A stretch of exposed β-strands is an awkward thing to bind: an antibody has to cover greasy and aromatic side chains while accommodating the polar and acidic ones scattered among them. That is the problem posed here by a PqqD family protein from Sphingomonas, and the binder is a nanobody (VHH).

Target sequence, possibly one domain of the full protein: MPPTLSDRIVWQDVEGELVLFDLRDEKYHGLNPIASEIWRSIARGEDVDAIVDTLAACHDAPRATVAADVRAFVTQALADGLLEPDDQSR

Starting nanobody: QVQLQESGGGLVQAGGSLRLSCVASGRVHSNALAVWFRQAPGKERKFVAAIMSAGTKYAESVKGRFTISRDNAKNTVHLQMNSLKPEDTAVYYCHSVDLKTRTKYWGKGTQVTVSS

Computed backbone of the complex, before any changes:
């Protein structure tokens, strides 16, 4: 189940990297290039497995390594309130 | 220095429409984040709608009724408000954010009053 973007987060591409802005507390979050790709993929509604497959292919990297990186990003973004869980039955 | 001026507020009957405008009187980057907020009496300022290069976002309470748009040639951001309800009564503020320089600008607000 892919997470969804928090409704209070907006963003802009700044020289190839995303800067997120939280409309509630007006804090900024800069994303490095890989995190920016993950964010864009989630914004398009891609599930985690699809994101991992795409990144592994694009960067010629082991799938397990990419999966760990994507999982770490999603975990931290959920903790920071940038993402919200898709599952309403929690 | 950038100054934002809202217009288009006023008194309207429930079910009616208003179109708000926010004109920037300085140099504003065409891809700056533009946001409408509103503040009802005694309440915190709340997000209404945002327009950014990747698209638009709306608060759940206004989805399907409000539309944000931008006219870069006129340095203007609009909020079309349809199917207005008494709970939409608030001062509406235009907010511009340049994410590269991390610079924020606020307008002075325009009153919208929706009578039942």
């Amino acid at each position: 189940m892919p997470p969804t973007l928090s409704d209070r987060i907006v963003w802009q591409d700044v020289e190839g990297e995303l800067v997120l802005f939280d409309l509630r507390d007006e804090k900024y979050h800069g994303l490095n290039p890989i995190a920016s790709e993950i964010w864009r993929s989630i914004a398009r509604g891609e599930d985690v497995d699809a994101i991992v497959d795409t990144l592994a292919a694009c960067h010629d990297a082991p799938r397990a390594t990419v999966a760990a990186d994507v999982r770490a990003f999603v975990t931290q973004a959920l903790a920071d309130g940038l993402l919200e869980p898709d599952d309403q039955s929690r | 220095q950038v100054q934002l001026q809202e217009s288009g507020g006023g008194l309207v009957q429930a079910g009616g429409s208003l179109r708000l405008s926010c004109v920037a009187s300085g140099r504003v980057h065409s891809n700056a984040l533009a946001v409408w907020f509103r503040q009802a009496p005694g309440k915190e300022r709340k997000f209404v709608a945002a327009i950014m290069s990747a698209g638009t976002k709306y608060a759940e309470s206004v989805k399907g009724r409000f539309t944000i748009s931008r006219d870069n040639a006129k340095n203007t951001v609009h909020l079309q408000m349809n199917s207005l309800k008494p709970e939409d009564t608030a001062v509406y503020y235009c907010h511009s954010v340049d994410l590269k320089t991390r610079t924020k600008y606020w307008g002075k607000g325009t009153q919208v009053t929706v009578s039942s």

Every structure and outcome below is computed, and no binding has been measured. Residues are numbered sequentially along each chain, not by an antibody scheme. All mutations are in the nanobody, and each round is built on and compared with the current lead, the best design so far. The first lead is the starting nanobody, which has no reliable predicted placement on the target.

Round 1 combines N31→D in CDR1, K57→R in CDR2 and T103→E in CDR3, and scores about level with the start. Two acidic side chains come in and one base replaces another, but the placement remains uncertain and the mutations are dropped.

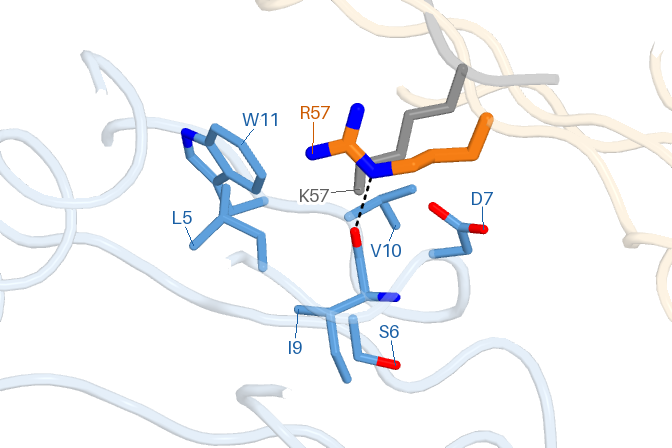
K57→R near target D7, I9, V10 and W11, with the old side chain in gray, the new one in orange and target residues in blue. Only one of the repeated predictions is pictured each time, with dashes for its possible hydrogen bonds; some don't hold up in repeat predictions, and the text doesn't count them.

In round 2, V35→P in CDR1 with R102→G and T103→I in CDR3 is predicted to be harmful. There is no dependable pose to explain why, although proline restricts a backbone and glycine loosens it, so either could disturb the shape of the binding surface.

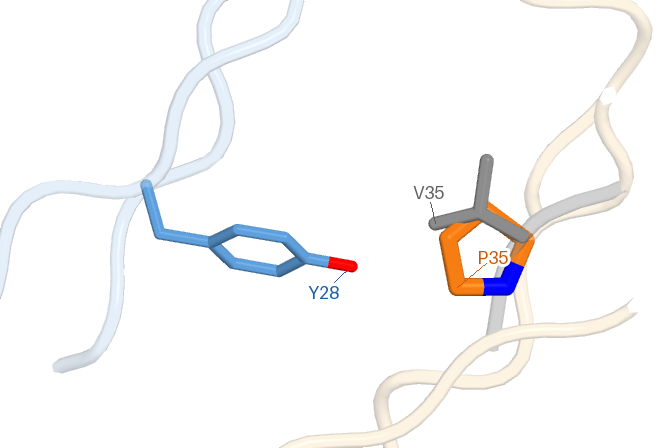
V35→P with target Y28, the old binder laid onto the new pose.

Round 3 tries L33→Y and V35→L in CDR1 with K57→S in CDR2, and scores below the start. Two side chains grow and a positive charge disappears, but without a settled complex the loss cannot be traced to a contact.

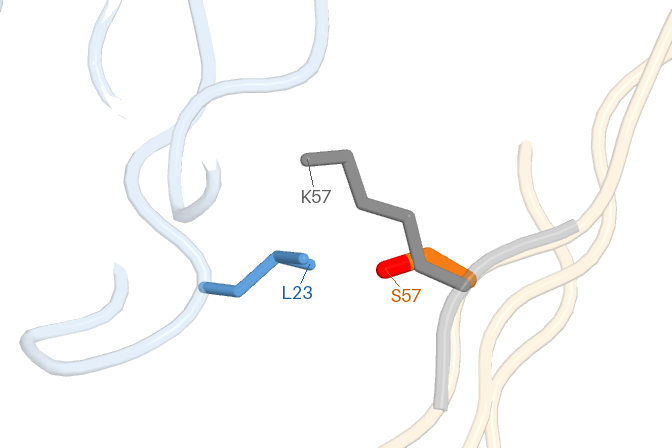
K57→S with target L23, the old binder laid onto the new pose.

Round 4 brings L99→F, R102→I and K104→L to CDR3, a set predicted to be harmless. Contacts can now be read: F99 lies against target Q12, V14, V19 and Y28, and L104 also meets target Y28, while I102 finds no consistent partner. The greasier loop is a chemical match for this patch, but it brings no overall gain and is not kept.

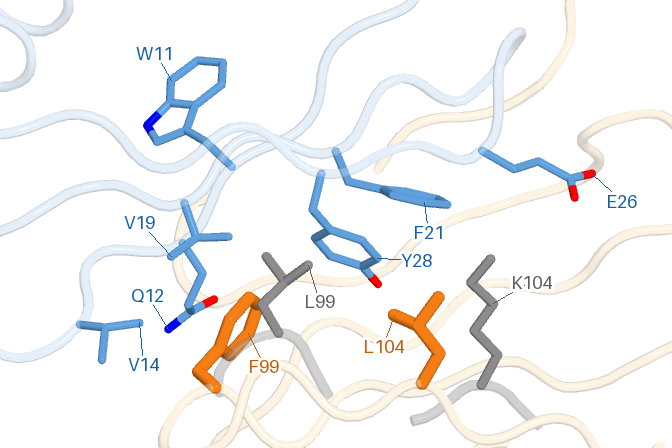
L99→F and K104→L with target W11, Q12, V14, V19, F21, E26 and Y28.

L33→Q in CDR1, A54→F in CDR2 and R102→I in CDR3 make up round 5, which scores below the start. The placement is unresolved. R102→I was tolerated in round 4, which casts some suspicion on the polar glutamine or the bulky phenylalanine.

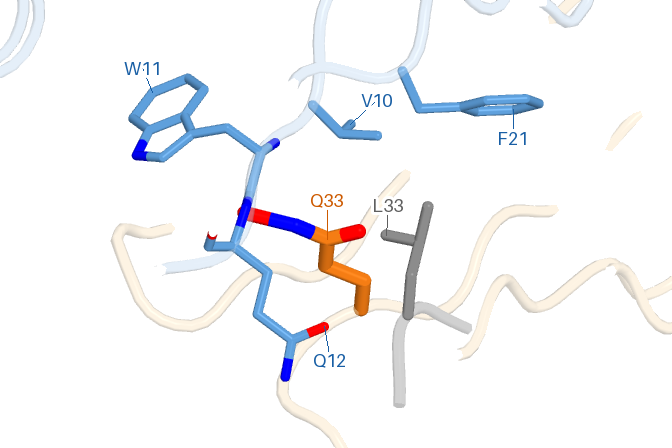
L33→Q near target V10, W11, Q12 and F21.

For round 6, N31→M and L33→V in CDR1 plus L99→G in CDR3 are predicted to be harmful. One leucine is shortened and another loses its side chain altogether. Less hydrophobic surface is a plausible cost, though no trustworthy pose confirms it.

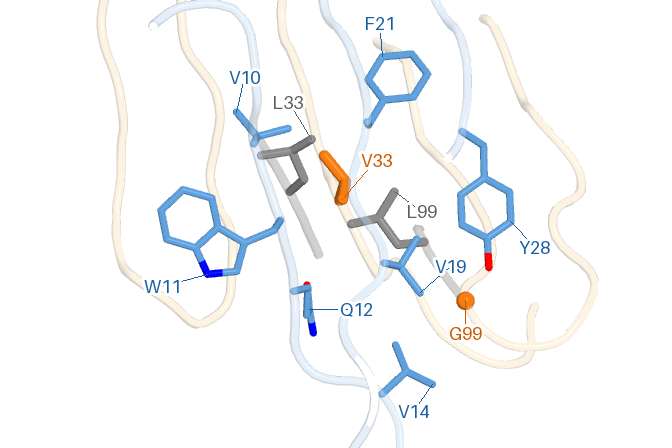
L99→G and L33→V near target V10, W11, Q12, V14, V19, F21 and Y28.

Round 7 makes two conservative CDR3 mutations, V97→I and T101→S, and scores much the same as the start. I97 rests against the ring of target Y28, a natural partner for a branched hydrocarbon, while S101 makes no lasting contact. The start remains the current lead.

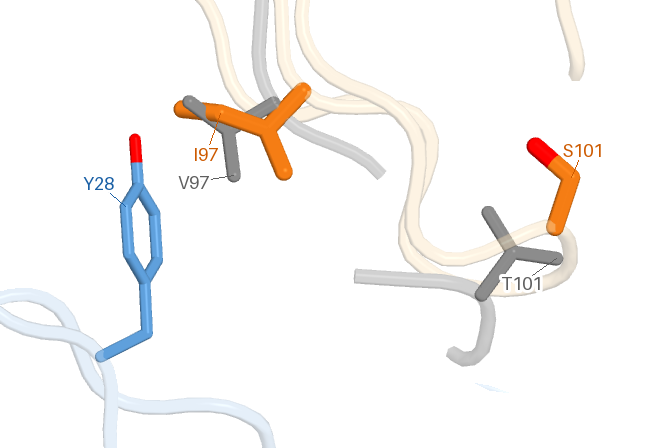
V97→I and T101→S with target Y28, the old binder laid onto the new pose.

With one mutation in each CDR, L33→R, M52→V and R102→E, round 8 scores below the start. It puts a charge in place of a leucine, shortens a methionine and reverses another charge. The pose is too uncertain to say which matters.

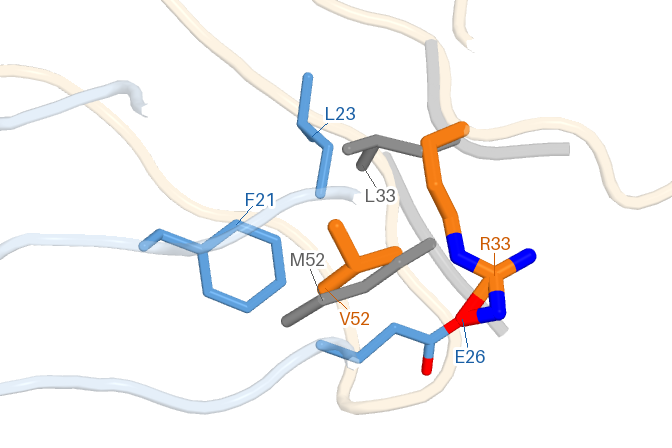
L33→R and M52→V with target F21, L23 and E26, the old binder laid onto the new pose.

Round 9 joins N31→D in CDR1 to K100→R and K104→E in CDR3, and is predicted to be helpful. Where the start had no clear placement, D31 now grazes target Q12, R100 leans on target V14, and E104 both lies against target Y28 and hydrogen-bonds to it. A carboxylate is a good acceptor for a tyrosine hydroxyl, which may offset having the like charge of target E26 nearby. No mutation is isolated, and N31→D brought no gain in its round 1 combination. All three carry forward in the new lead.

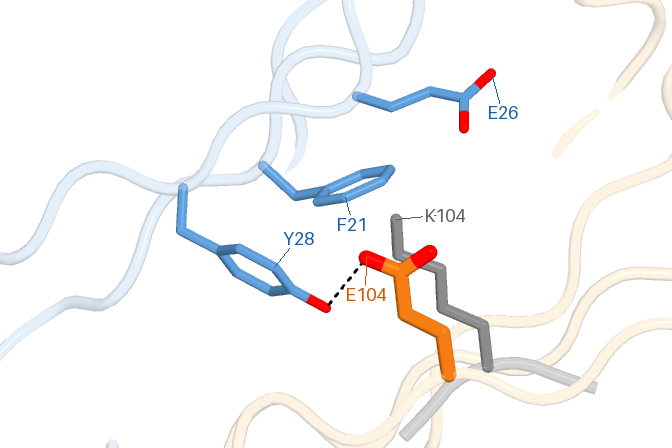
K104→E with target F21, E26 and Y28.

In round 10, M52→L and K57→R in CDR2 with T103→A in CDR3 are predicted to be harmless. M52 spanned target V10, W11 and Q12, whereas L52 reaches only Q12. K57 lay along target I9 and V10; R57 hydrogen-bonds to the backbone of target D7 and I9 and contacts D7, V10 and L23. A103 gives up a faint contact with target Y28, and nanobody W106 leaves target E26. Gains and losses appear to cancel, and the current lead stands.

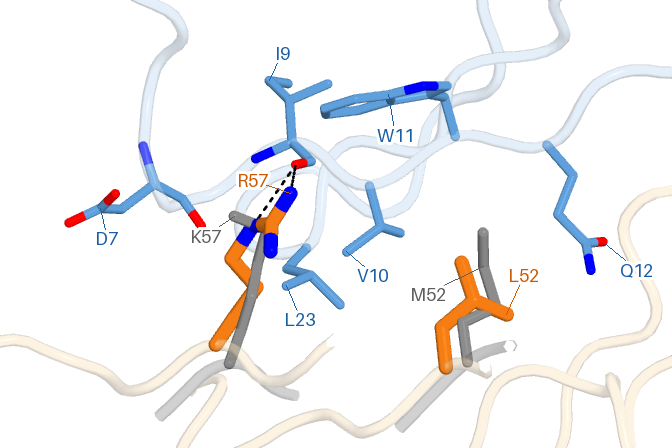
K57→R and M52→L with target D7, I9, V10, W11, Q12 and L23.

Round 11 pairs A34→M in CDR1 with G55→V in CDR2 and scores above the current lead. Neither position holds a steady target contact before or after, so the effect is probably indirect, perhaps through loop shape. Nanobody K57 gains a salt bridge to target D7 and a contact with L23 while leaving I9. Nanobody M52 loses target Q12, and W106 loses target E26. Both mutations are kept.

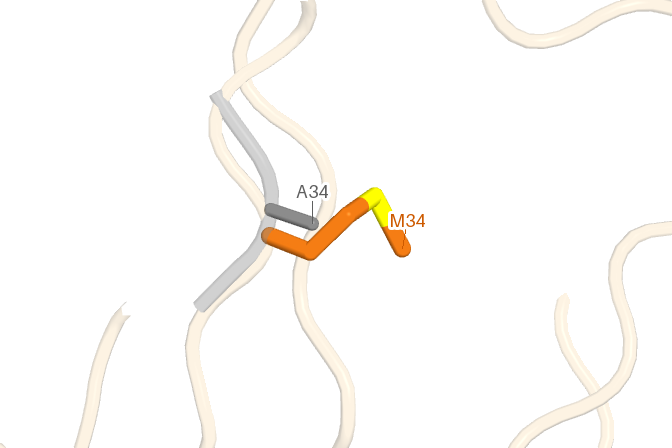
A34→M, with no target residue close enough to be drawn.

Round 12, with D31→V in CDR1 and L99→Y and R100→P in CDR3, scores far below the current lead, and the complex is no longer placed reliably. In the lead, D31 makes a backbone hydrogen bond to target Q12, R100 also contacts Q12, and L99 nestles among target W11, Q12, V19 and F21. Size alone is a doubtful explanation, since F99 was tolerated in the starting background. The tyrosine hydroxyl may be unwelcome, or proline may bend the loop.

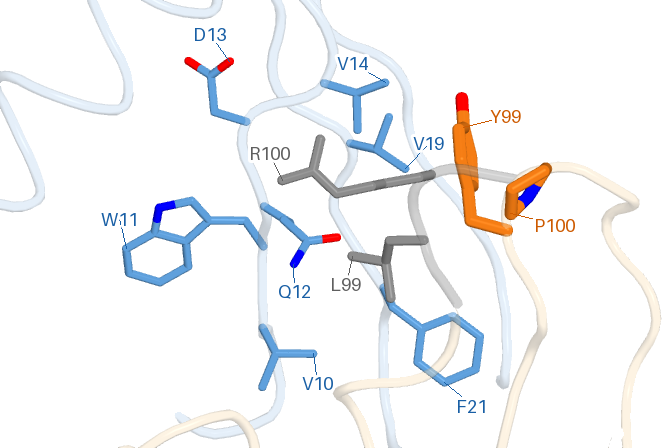
L99→Y and R100→P near target W11, Q12, V14, V19 and F21, the variant laid onto the earlier design's pose.

The round 13 mutations, L33→E in CDR1, A50→M in CDR2 and R102→Y in CDR3, are predicted to be very harmful. Before them, L33 covers target V10 and F21, A50 sits against target L23, and R102 lies on target Y28; afterwards no pose is credible. Burying a carboxylate against hydrophobic residues is costly, and methionine may be too large for the alanine's space.

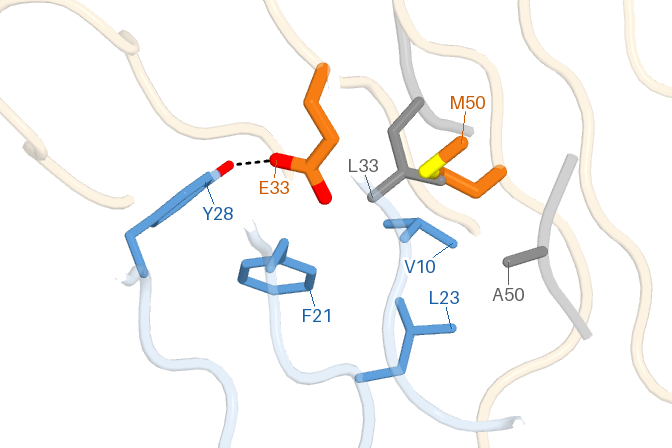
L33→E and A50→M near target V10, F21, L23 and Y28.

Round 14 introduces D31→T and L33→F in CDR1 with Y58→N in CDR2, and scores far below the current lead. T31 retains the backbone hydrogen bond to target Q12, but F33 keeps only V10 of the leucine's two target partners, and N58 loses a marginal contact with target D7. Elsewhere the K57 salt bridge to target D7 goes, as do the contacts of A50 with target L23 and M52 with target W11. Nanobody F37, L99 and W106 pick up target L23, Y28 and E26 respectively, without making up the loss. The rigid ring at 33 may be shifting the whole fit.

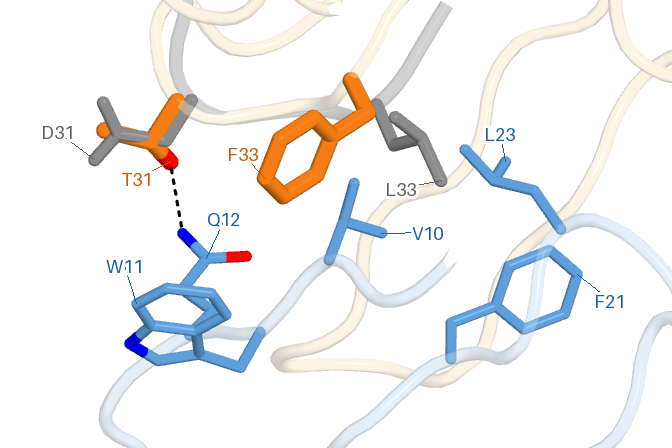
L33→F and D31→T with target V10, W11, Q12, F21 and L23.

Round 15 changes one residue per CDR, D31→Q, M52→H and L99→Q, and is predicted to be strongly harmful. The pose becomes unreliable. M52 had rested on target W11 and L99 on the patch around target W11, V19 and F21, so polar replacements probably weaken this hydrophobic packing. A change at the Q12-bonded position 31 may also contribute.

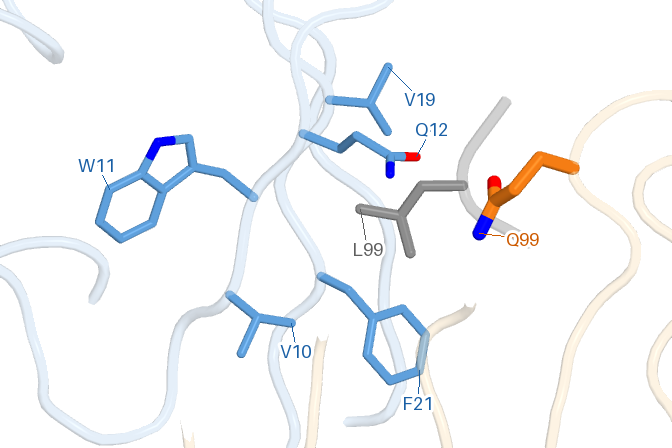
L99→Q near target V10, W11, Q12, V19 and F21, the variant laid onto the earlier design's pose.

In round 16, A32→T in CDR1, M52→L in CDR2 and V97→I in CDR3 score above the current lead and are kept. Position 32 has no steady target contact either way, and L52 only brushes target W11 and Q12, where M52 pressed on W11. I97 keeps the valine's contacts with target F21 and Y28, and nanobody L99 now reaches target Y28 as well. The extra carbon at 97 may fill this aromatic patch better, but V97→I and M52→L each appeared earlier in neutral sets, so the credit stays with the combination.

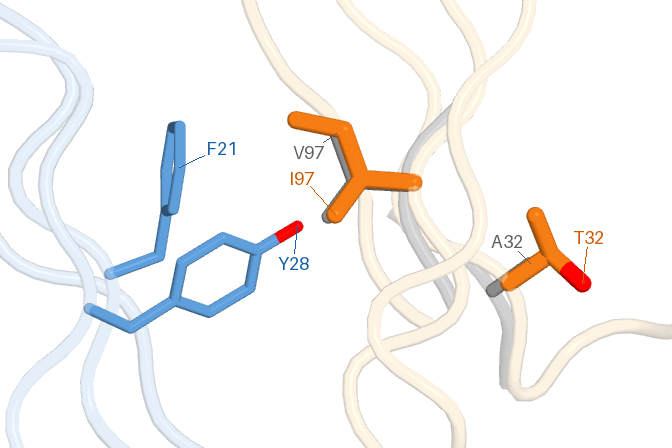
V97→I and A32→T with target F21 and Y28.

The best design overall is the round 16 lead, carrying N31→D, A32→T, A34→M, M52→L, G55→V, V97→I, K100→R and K104→E. It scores far above the start, though its predicted interface is only moderately certain.

Final nanobody: QVQLQESGGGLVQAGGSLRLSCVASGRVHSDTLMVWFRQAPGKERKFVAAILSAVTKYAESVKGRFTISRDNAKNTVHLQMNSLKPEDTAVYYCHSIDLRTRTEYWGKGTQVTVSS

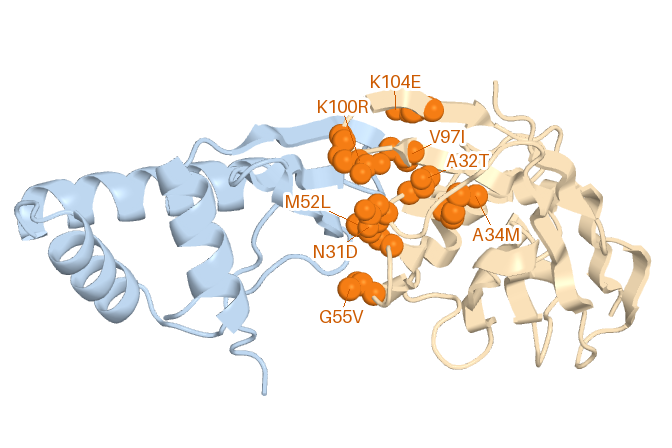
The whole final complex, with the target in pale blue, the binder in pale orange and side chains that differ from the start as orange spheres.

For this target, the predictions favor a center of medium-sized aliphatic side chains. Nanobody L99 contacts target W11, Q12, V19, F21 and Y28, L33 covers target V10 and F21, and I97 meets target F21 and Y28. Nanobody V35, F47 and the small A50 surround target L23.

Around that center they favor polar partners. Nanobody K57 and framework K63 form salt bridges with target D7, while framework R45 pairs with target E26, which F37 also contacts. E104 hydrogen-bonds to target Y28, D31 makes a backbone hydrogen bond to target Q12, and the long arginines at 100 and 102 lie against target V14 and Y28. Positions without steady contacts, such as 34 and 55, are also worth varying.

The predictions argue against replacing L33, since every set that does so scores lower, and against glycine, glutamine or tyrosine at 99. Sets that put proline at 35 or 100, or enlarge A50, also fare badly. Each of these warnings rests on mutations made together, so it is firmer for the combination than for any single residue.